Biochemist: How does an antibody grip a helical surface crowded with carboxylates, where burying a charge without a partner is costly? That is the problem at this site on a HEAT repeat domain-containing protein from Bacteroidota.

The target is: MSEIKRNDNRFNNIIKDLLSDDNQKILVALKQLRISGKPEAIHPILDVYIKNNDAEIKQEISSLLFDLKLEKAIDELIKAIASKKYSEIKPFLISIFWQSGLDVSNHIDFLIKQAIKNDYLVCLEVLTVIENFDATFNEEEINDLILDLEEAIDEDETEKQNLLLSLKVVLQQLNVEF

The starting Fv is: VH: QVQLQESGPGLVKPSETLSLTCTVSGFTGVDVAYHWVRQAPGKGLEWLGVILDNGITNYNTPFTSRLTISVDTSKNQFSLKLSSVTAADTAVYYCARGTDSILKHWGQGTLVTVSS VL: EIVLTQSPDFQSVTPKEKVTITCRASQSIFKNLHWYQQKPDQSPKLLIKHAKKLMSGIPSRFSGSGSGTDFTLTINSLEAEDAATYYCQQSLKVPLTFGQGTKLEIK

Here is the predicted structure of the unmutated complex.
Amino acid sequence: MSEIKRNDNRFNNIIKDLLSDDNQKILVALKQLRISGKPEAIHPILDVYIKNNDAEIKQEISSLLFDLKLEKAIDELIKAIASKKYSEIKPFLISIFWQSGLDVSNHIDFLIKQAIKNDYLVCLEVLTVIENFDATFNEEEINDLILDLEEAIDEDETEKQNLLLSLKVVLQQLNVEF
Amino acid sequence: QVQLQESGPGLVKPSETLSLTCTVSGFTGVDVAYHWVRQAPGKGLEWLGVILDNGITNYNTPFTSRLTISVDTSKNQFSLKLSSVTAADTAVYYCARGTDSILKHWGQGTLVTVSS
Amino acid sequence: EIVLTQSPDFQSVTPKEKVTITCRASQSIFKNLHWYQQKPDQSPKLLIKHAKKLMSGIPSRFSGSGSGTDFTLTINSLEAEDAATYYCQQSLKVPLTFGQGTKLEIK
């Protein structure tokens, strides 16, 4: 049978070890995923991250996620951020974008909505990601997001107001095209 | 509630400086901008300029050489100075508070007449 | 500078009538258009921001629509107290600009 089918069996075995209760098997699986990882591994890795309290495992997961280079990983991270399952680690998930250097600029609308909807720390991580954007954006899209931020600032009574204002200023300075 | 009140001389001589003060009361949030708008008798609204909470000012093009907007946070006041006035500067002057985009709270307006 | 042209300049209207006021921008301003009401001898009052967002305390008979260059303020069932001059204002670019105004009077 094809190499594709053999690679799927090997990947499935790596995921099986990753999801085990054996910390040594988990560490070996994480090292293997660094070499031959697929976007499909991201959610299983995050499941281990929220479940397992071992400091070495959490540090290895963080290192792996901050070294991500695959563009396809962006979609899996966006799905994780939107999920209730990972809601307690949203700031960490968002921080992966600026720590890894993955270009998430195509998801600016999603990120702004997360900043508006969630708490101070989520908003802070979104600000850090967006401050580093170097892309050119559609002018009308950015203008609409600025209007969303203006409404959120007007309605917010918490310390988050100042972060939302910083986001508005950053959006006003982005490169745009007609 | 936010309240604004304009004050200053109602009569100014030609070539002199028109000077108005707006006193602001009530709670303020973030993202606050202070605007001046005028309305000549029987005419429409004319935006003069704005000062943002970071101190940046923007003035309408015909006024860039004559207009100064400033703020005194210790007195909850912001000011308008318009130099070298002529009869064309006769108007009701409004102060307003909002964002850099919208003028949410307005003073009642004060008529300034430029006449010798 | 972005020019806003309102239509009509003046309209005499009957109570309960539906009234439509238009504002046309000289270039696209997206949704950066705001509507103000000024009653005789009063300050302007913000009615609608961002083309269609009704301000708190403004009656639901007022509505706004449009984007780009063509915008509309609608009063669905005019009341006597709505006799006023109405101004549109854009905020896409400095300088901020107002339309010339539309005066509504009661027949």

Structural biologist: All the structures and binding outcomes here are computed, not measured. Numbering runs sequentially along each chain. Binder residues carry HC or LC for the heavy or light chain, and unprefixed residues are the target's. Each mutant is built on and compared with the template, the best design so far.

Biochemist: How would you characterise the impact of HC D31Y on the bound state?

Structural biologist: The bound state is predicted to be greatly destabilised. HC D31, in CDR-H1, rests against L165 and forms a salt bridge with K168. Tyrosine removes the charge and adds bulk, and either could matter, but the mutant has no reliable pose to inspect.

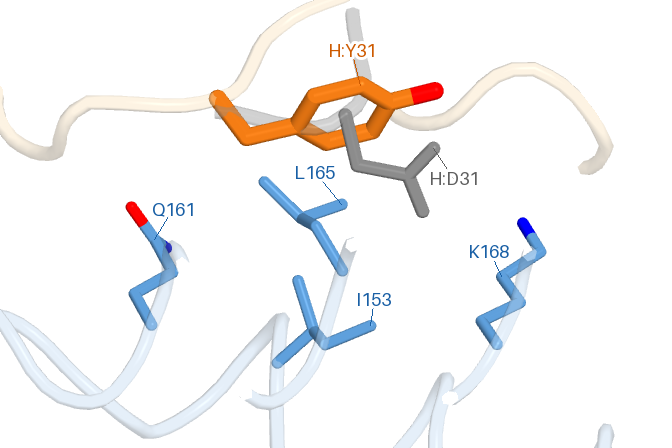
HC D31Y is shown near I153, Q161, L165 and K168, with the old side chain grey, the new one orange and target residues blue. Dashes in these pictures mark polar contacts in a single prediction; the discussion ignores those that don't recur across predictions.

Biochemist: Explain what LC H50I does to binding.

Structural biologist: It severely impairs predicted binding. LC H50, in CDR-L2, lies against L147 and hydrogen-bonds to E150. Isoleucine cannot make that bond, which may be why the complex becomes uncertain.

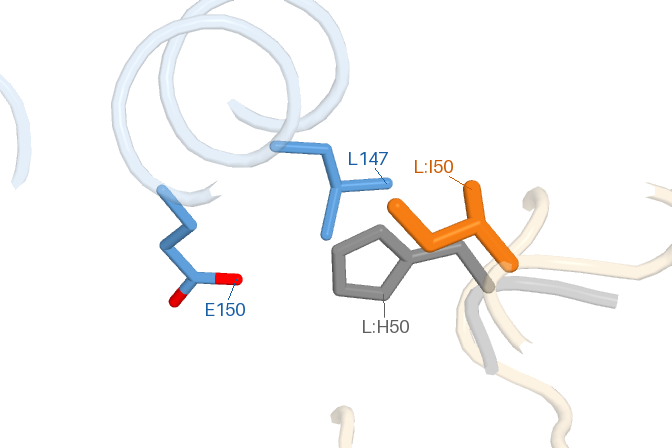
LC H50I is shown with target L147 and E150.

Biochemist: Identify the impact of HC D31F with LC F30Y on binding strength.

Structural biologist: Computed binding strength falls sharply. Phenylalanine cannot pair with K168, while tyrosine adds a hydroxyl to the CDR-L1 ring that sits against E139, E140 and N143. No dependable pose emerges, and the effects of the substitutions cannot be separated.

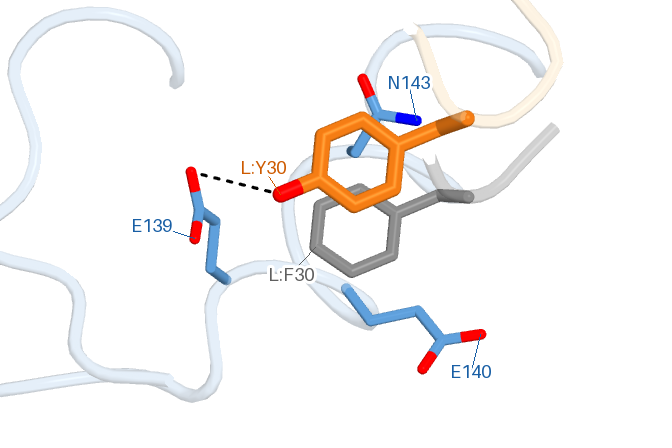
LC F30Y is shown with target E139, E140 and N143.

Biochemist: Briefly: HC V30Y plus HC D53N, and binding?

Structural biologist: Much weaker, by prediction. HC V30, in CDR-H1, touches Q161, whereas HC D53, in CDR-H2, has no consistent target partner. Tyrosine might be too large for the valine's place, but the mutant's placement is unclear and either substitution could be responsible.

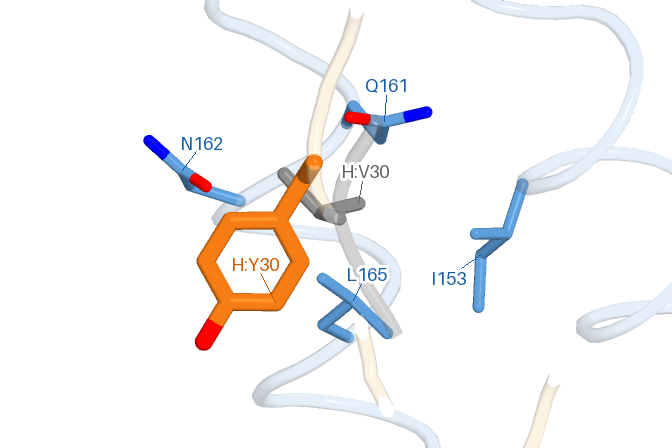
HC V30Y is shown with target I153, Q161, N162 and L165.

Biochemist: How do HC D31Q and LC F30H together affect the bound state?

Structural biologist: The modelled bound state is strongly destabilised, with no trustworthy pose. Glutamine is polar but offers K168 no countercharge, and histidine replaces the phenyl ring beside E139, E140 and N143 with a smaller, more polar one. Both may contribute.

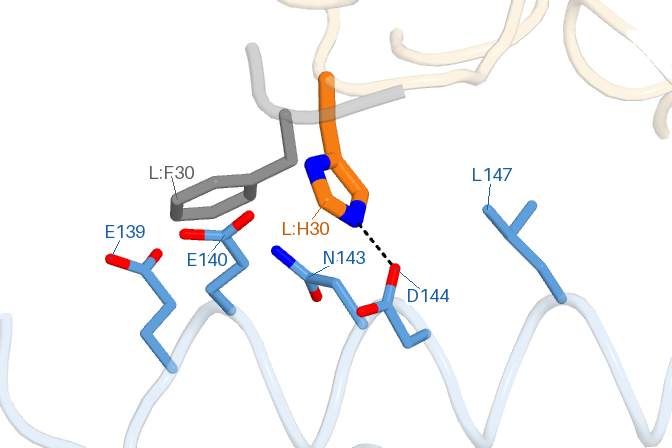
LC F30H is shown with target E139, E140, N143, D144 and L147.

Biochemist: What does LC H50L do to binding?

Structural biologist: It is expected to impair binding heavily, and the pose is unresolved. Leucine could in principle suit L147, but like isoleucine it offers E150 no hydrogen bond. I infer that hydrophobic contact alone is insufficient here.

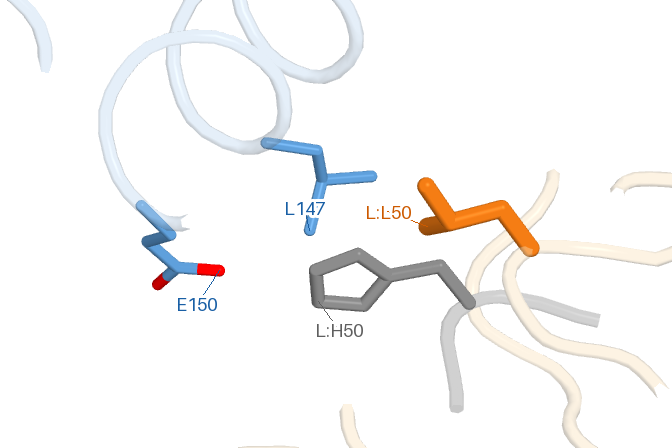
LC H50L is shown with target L147 and E150.

Biochemist: What happens to binding strength with LC K53Y?

Structural biologist: Predicted strength drops steeply. LC K53, in CDR-L2, forms a salt bridge with E151. A neutral ring probably complements this acidic patch poorly, though there is no convincing pose to confirm it. The starting design remains the template.

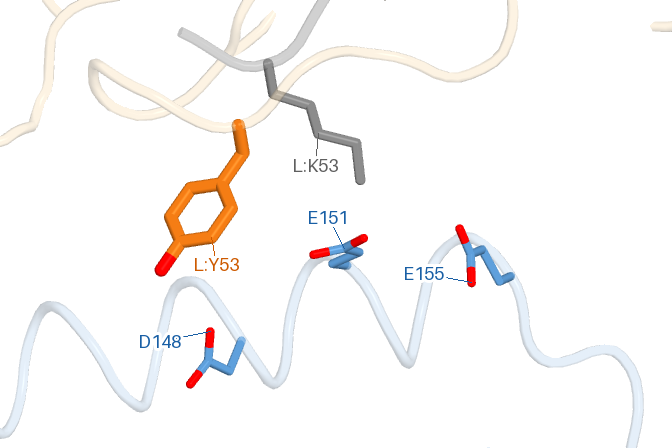
LC K53Y is shown with target D148, E151 and E155.

Biochemist: Briefly: HC D100E and binding?

Structural biologist: Improves it in the prediction, so this mutant becomes the template. HC D100, in CDR-H3, pairs with K168 and hydrogen-bonds to Q172, but sits near the like charge of E150. The longer glutamate holds no persistent contact. Meanwhile LC N32 comes to rest on L147, and LC H50 and LC K53 on E151. Less repulsion or closer light-chain packing might help, but the contacts do not settle the cause.

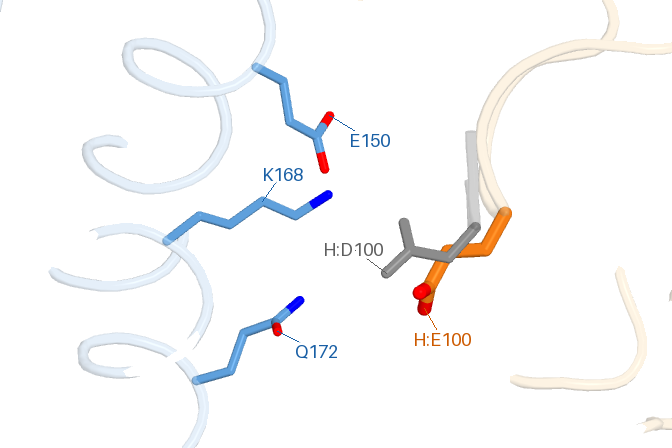
HC D100E is shown with target E150, K168 and Q172.

Biochemist: How would you characterise the bound state with HC T99N?

Structural biologist: It is predicted to be stabilised, and the substitution is carried forward. The CDR-H3 threonine has no regular partner, whereas asparagine hydrogen-bonds to E150, plausibly because its amide reaches farther. HC E100 now pairs with K168, although it also approaches E150, and HC K104 loses a salt bridge with D154. The exchange appears favourable overall.

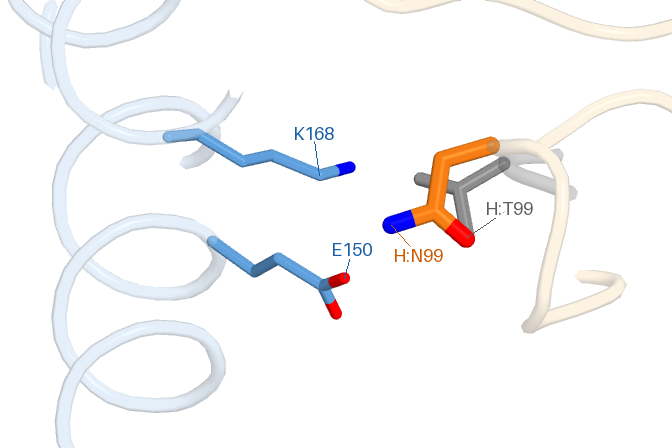
HC T99N is shown with target E150 and K168.

Biochemist: Explain what LC N32E with LC K53N does to binding.

Structural biologist: The pair greatly impairs modelled binding and leaves the pose uncertain. In the template, LC N32 in CDR-L1 hydrogen-bonds to N143 and touches L147, while LC K53 lies along E151 and pairs with E155. Adding an acid and removing a base probably both work against this negative surface, but their shares are unknown.

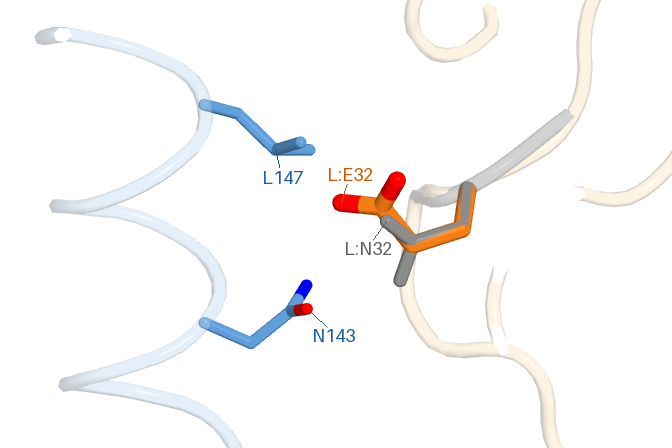
LC N32E is overlaid on the template's pose, with target N143 and L147.

Biochemist: Identify the impact of LC L33F with LC L92Y on binding strength.

Structural biologist: Computed strength increases, and both enter the template. LC L92, in CDR-L3, only grazes N143, whereas tyrosine hydrogen-bonds to E139. LC position 33, in CDR-L1, makes no sustained target contact with either side chain, and LC N32 loses its contact with L147. The new bond is an appealing explanation, but neither substitution is tested alone.

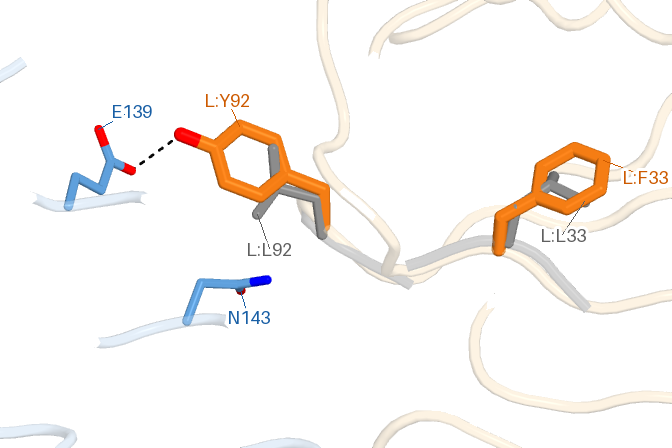
LC L92Y and LC L33F are shown with target E139 and N143.

Biochemist: In short, HC D31N and binding?

Structural biologist: Predicted to impair it. Asparagine keeps the contact with L165 but loses the salt bridge with K168. Elsewhere, HC N99 loses its bond to E150 and LC F30 gains contact with F178. Since asparagine is nearly the size of aspartate, this suggests that the charge itself matters.

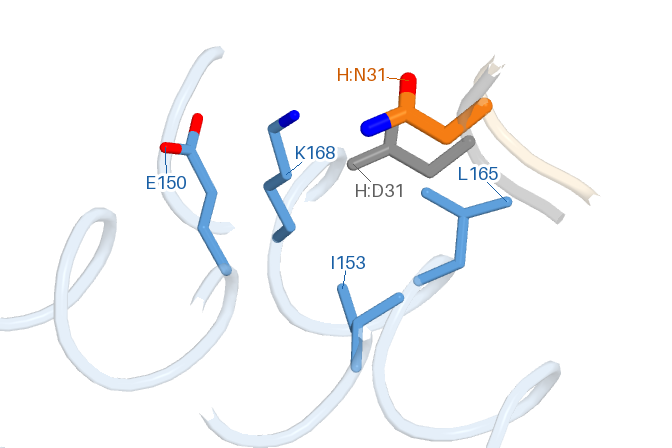
HC D31N is shown with target E150, I153, L165 and K168.

Biochemist: What is the impact of LC K31M on the bound state?

Structural biologist: The computed bound state is severely destabilised. LC K31, in CDR-L1, forms a salt bridge with D144. Methionine is similarly long and flexible but neutral, so lost attraction is the likely cause, although the mutant cannot be placed reliably.

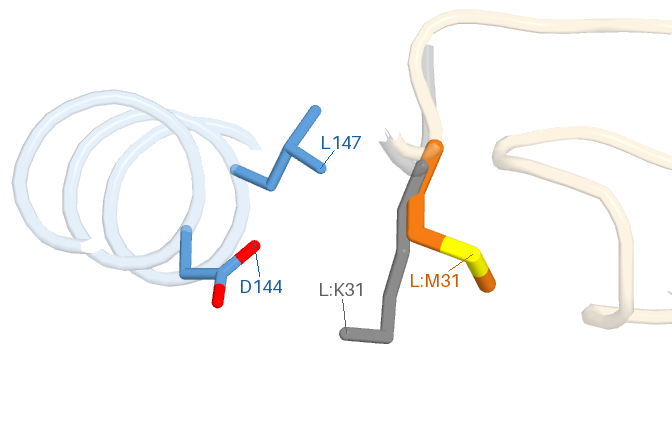
LC K31M is shown with target D144 and L147.

Biochemist: What does LC K49H do to binding?

Structural biologist: It sharply impairs predicted binding. LC K49 is a framework residue, yet it pairs with D154. Histidine is shorter and mostly uncharged at neutral pH, so it probably cannot maintain that bridge, and no clear pose results.

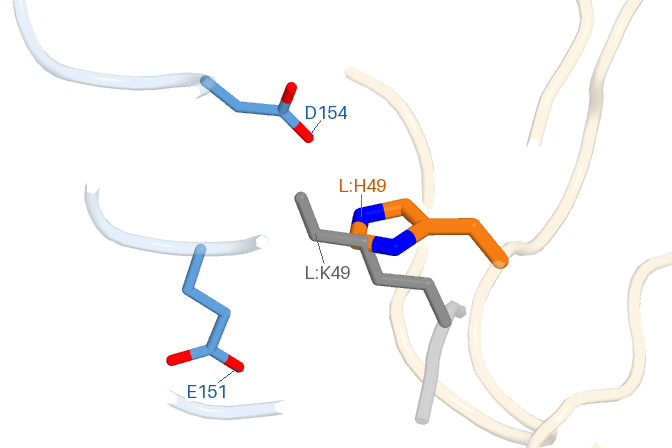
LC K49H is shown with target E151 and D154.

Biochemist: How does binding strength respond to HC D31N with LC N32R?

Structural biologist: Expected strength decreases greatly, and the pose is undetermined. HC D31N is already unfavourable alone. Arginine might add to the cost by crowding the place where LC N32 hydrogen-bonds to N143. Its positive charge, at least, does not rescue this mutant.

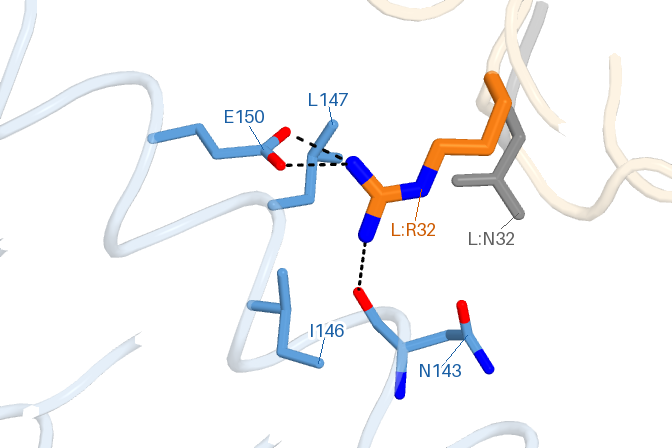
LC N32R is shown with target N143, I146, L147 and E150.

Biochemist: Briefly: HC D31Q plus HC S101H, and binding?

Structural biologist: Far weaker, as modelled. Glutamine still touches L165 but gives up the salt bridge with K168. In CDR-H3, histidine hydrogen-bonds to E150, which serine only brushes, yet HC N99 loses its bond to E150 and HC E100 its bond to Q172. The new bond apparently does not repay those losses.

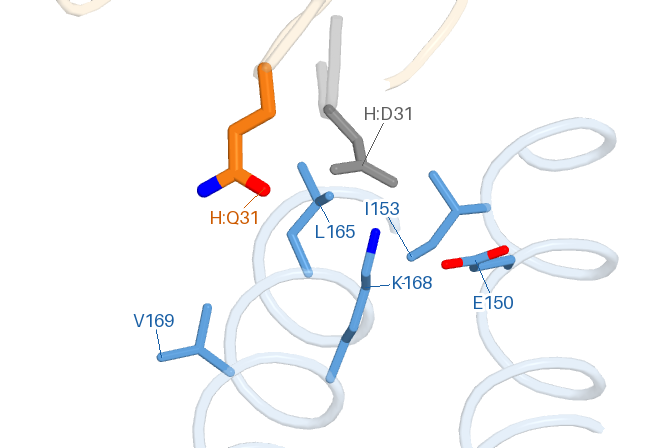
HC D31Q is shown with target E150, I153, L165, K168 and V169.

Biochemist: Which design ranks highest overall?

Structural biologist: The template carrying HC T99N, HC D100E, LC L33F and LC L92Y. Its predicted binding is far better than that of the starting design, and its interface is modelled with confidence.

Its sequence is: VH: QVQLQESGPGLVKPSETLSLTCTVSGFTGVDVAYHWVRQAPGKGLEWLGVILDNGITNYNTPFTSRLTISVDTSKNQFSLKLSSVTAADTAVYYCARGNESILKHWGQGTLVTVSS VL: EIVLTQSPDFQSVTPKEKVTITCRASQSIFKNFHWYQQKPDQSPKLLIKHAKKLMSGIPSRFSGSGSGTDFTLTINSLEAEDAATYYCQQSYKVPLTFGQGTKLEIK

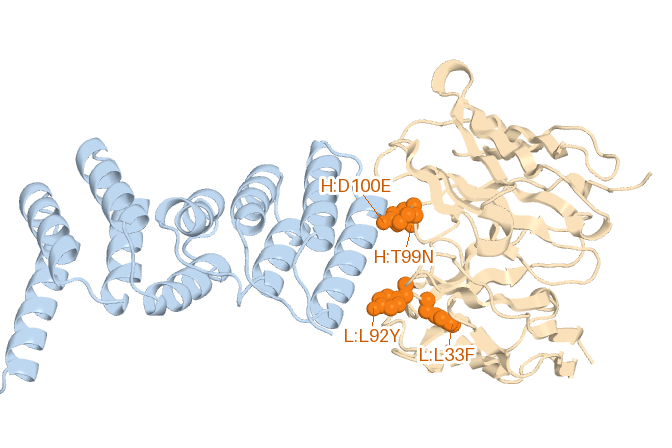
The whole final complex is shown with the target pale blue, the binder pale orange and the side chains that differ from the start as orange spheres.

Biochemist: So what does this target want from a binder?

Structural biologist: The predictions favour charges matched to their local partners. Lysines at LC 31, LC 49 and LC 53 meet D144, D154 and E155, respectively. Aspartate at HC 31 and glutamate at HC 100 meet K168, with the glutamate also bonding to Q172.

They also favour hydrogen-bond donors among those charges: histidine at LC 50 for E150 and E151, asparagine at HC 99 for E150, and asparagine at LC 32 for N143. Tyrosine at LC 92 reaches E139, though its benefit is seen only alongside LC F33. HC V30 supplies packing against Q161 and L165, and LC F30 against E139, E140 and N143, but these positions and LC 32 are varied only in pairs, so their needs are less certain.

The predictions argue against neutralising HC D31 or those light-chain lysines, even with a side chain of similar size, and against making LC 50 purely aliphatic.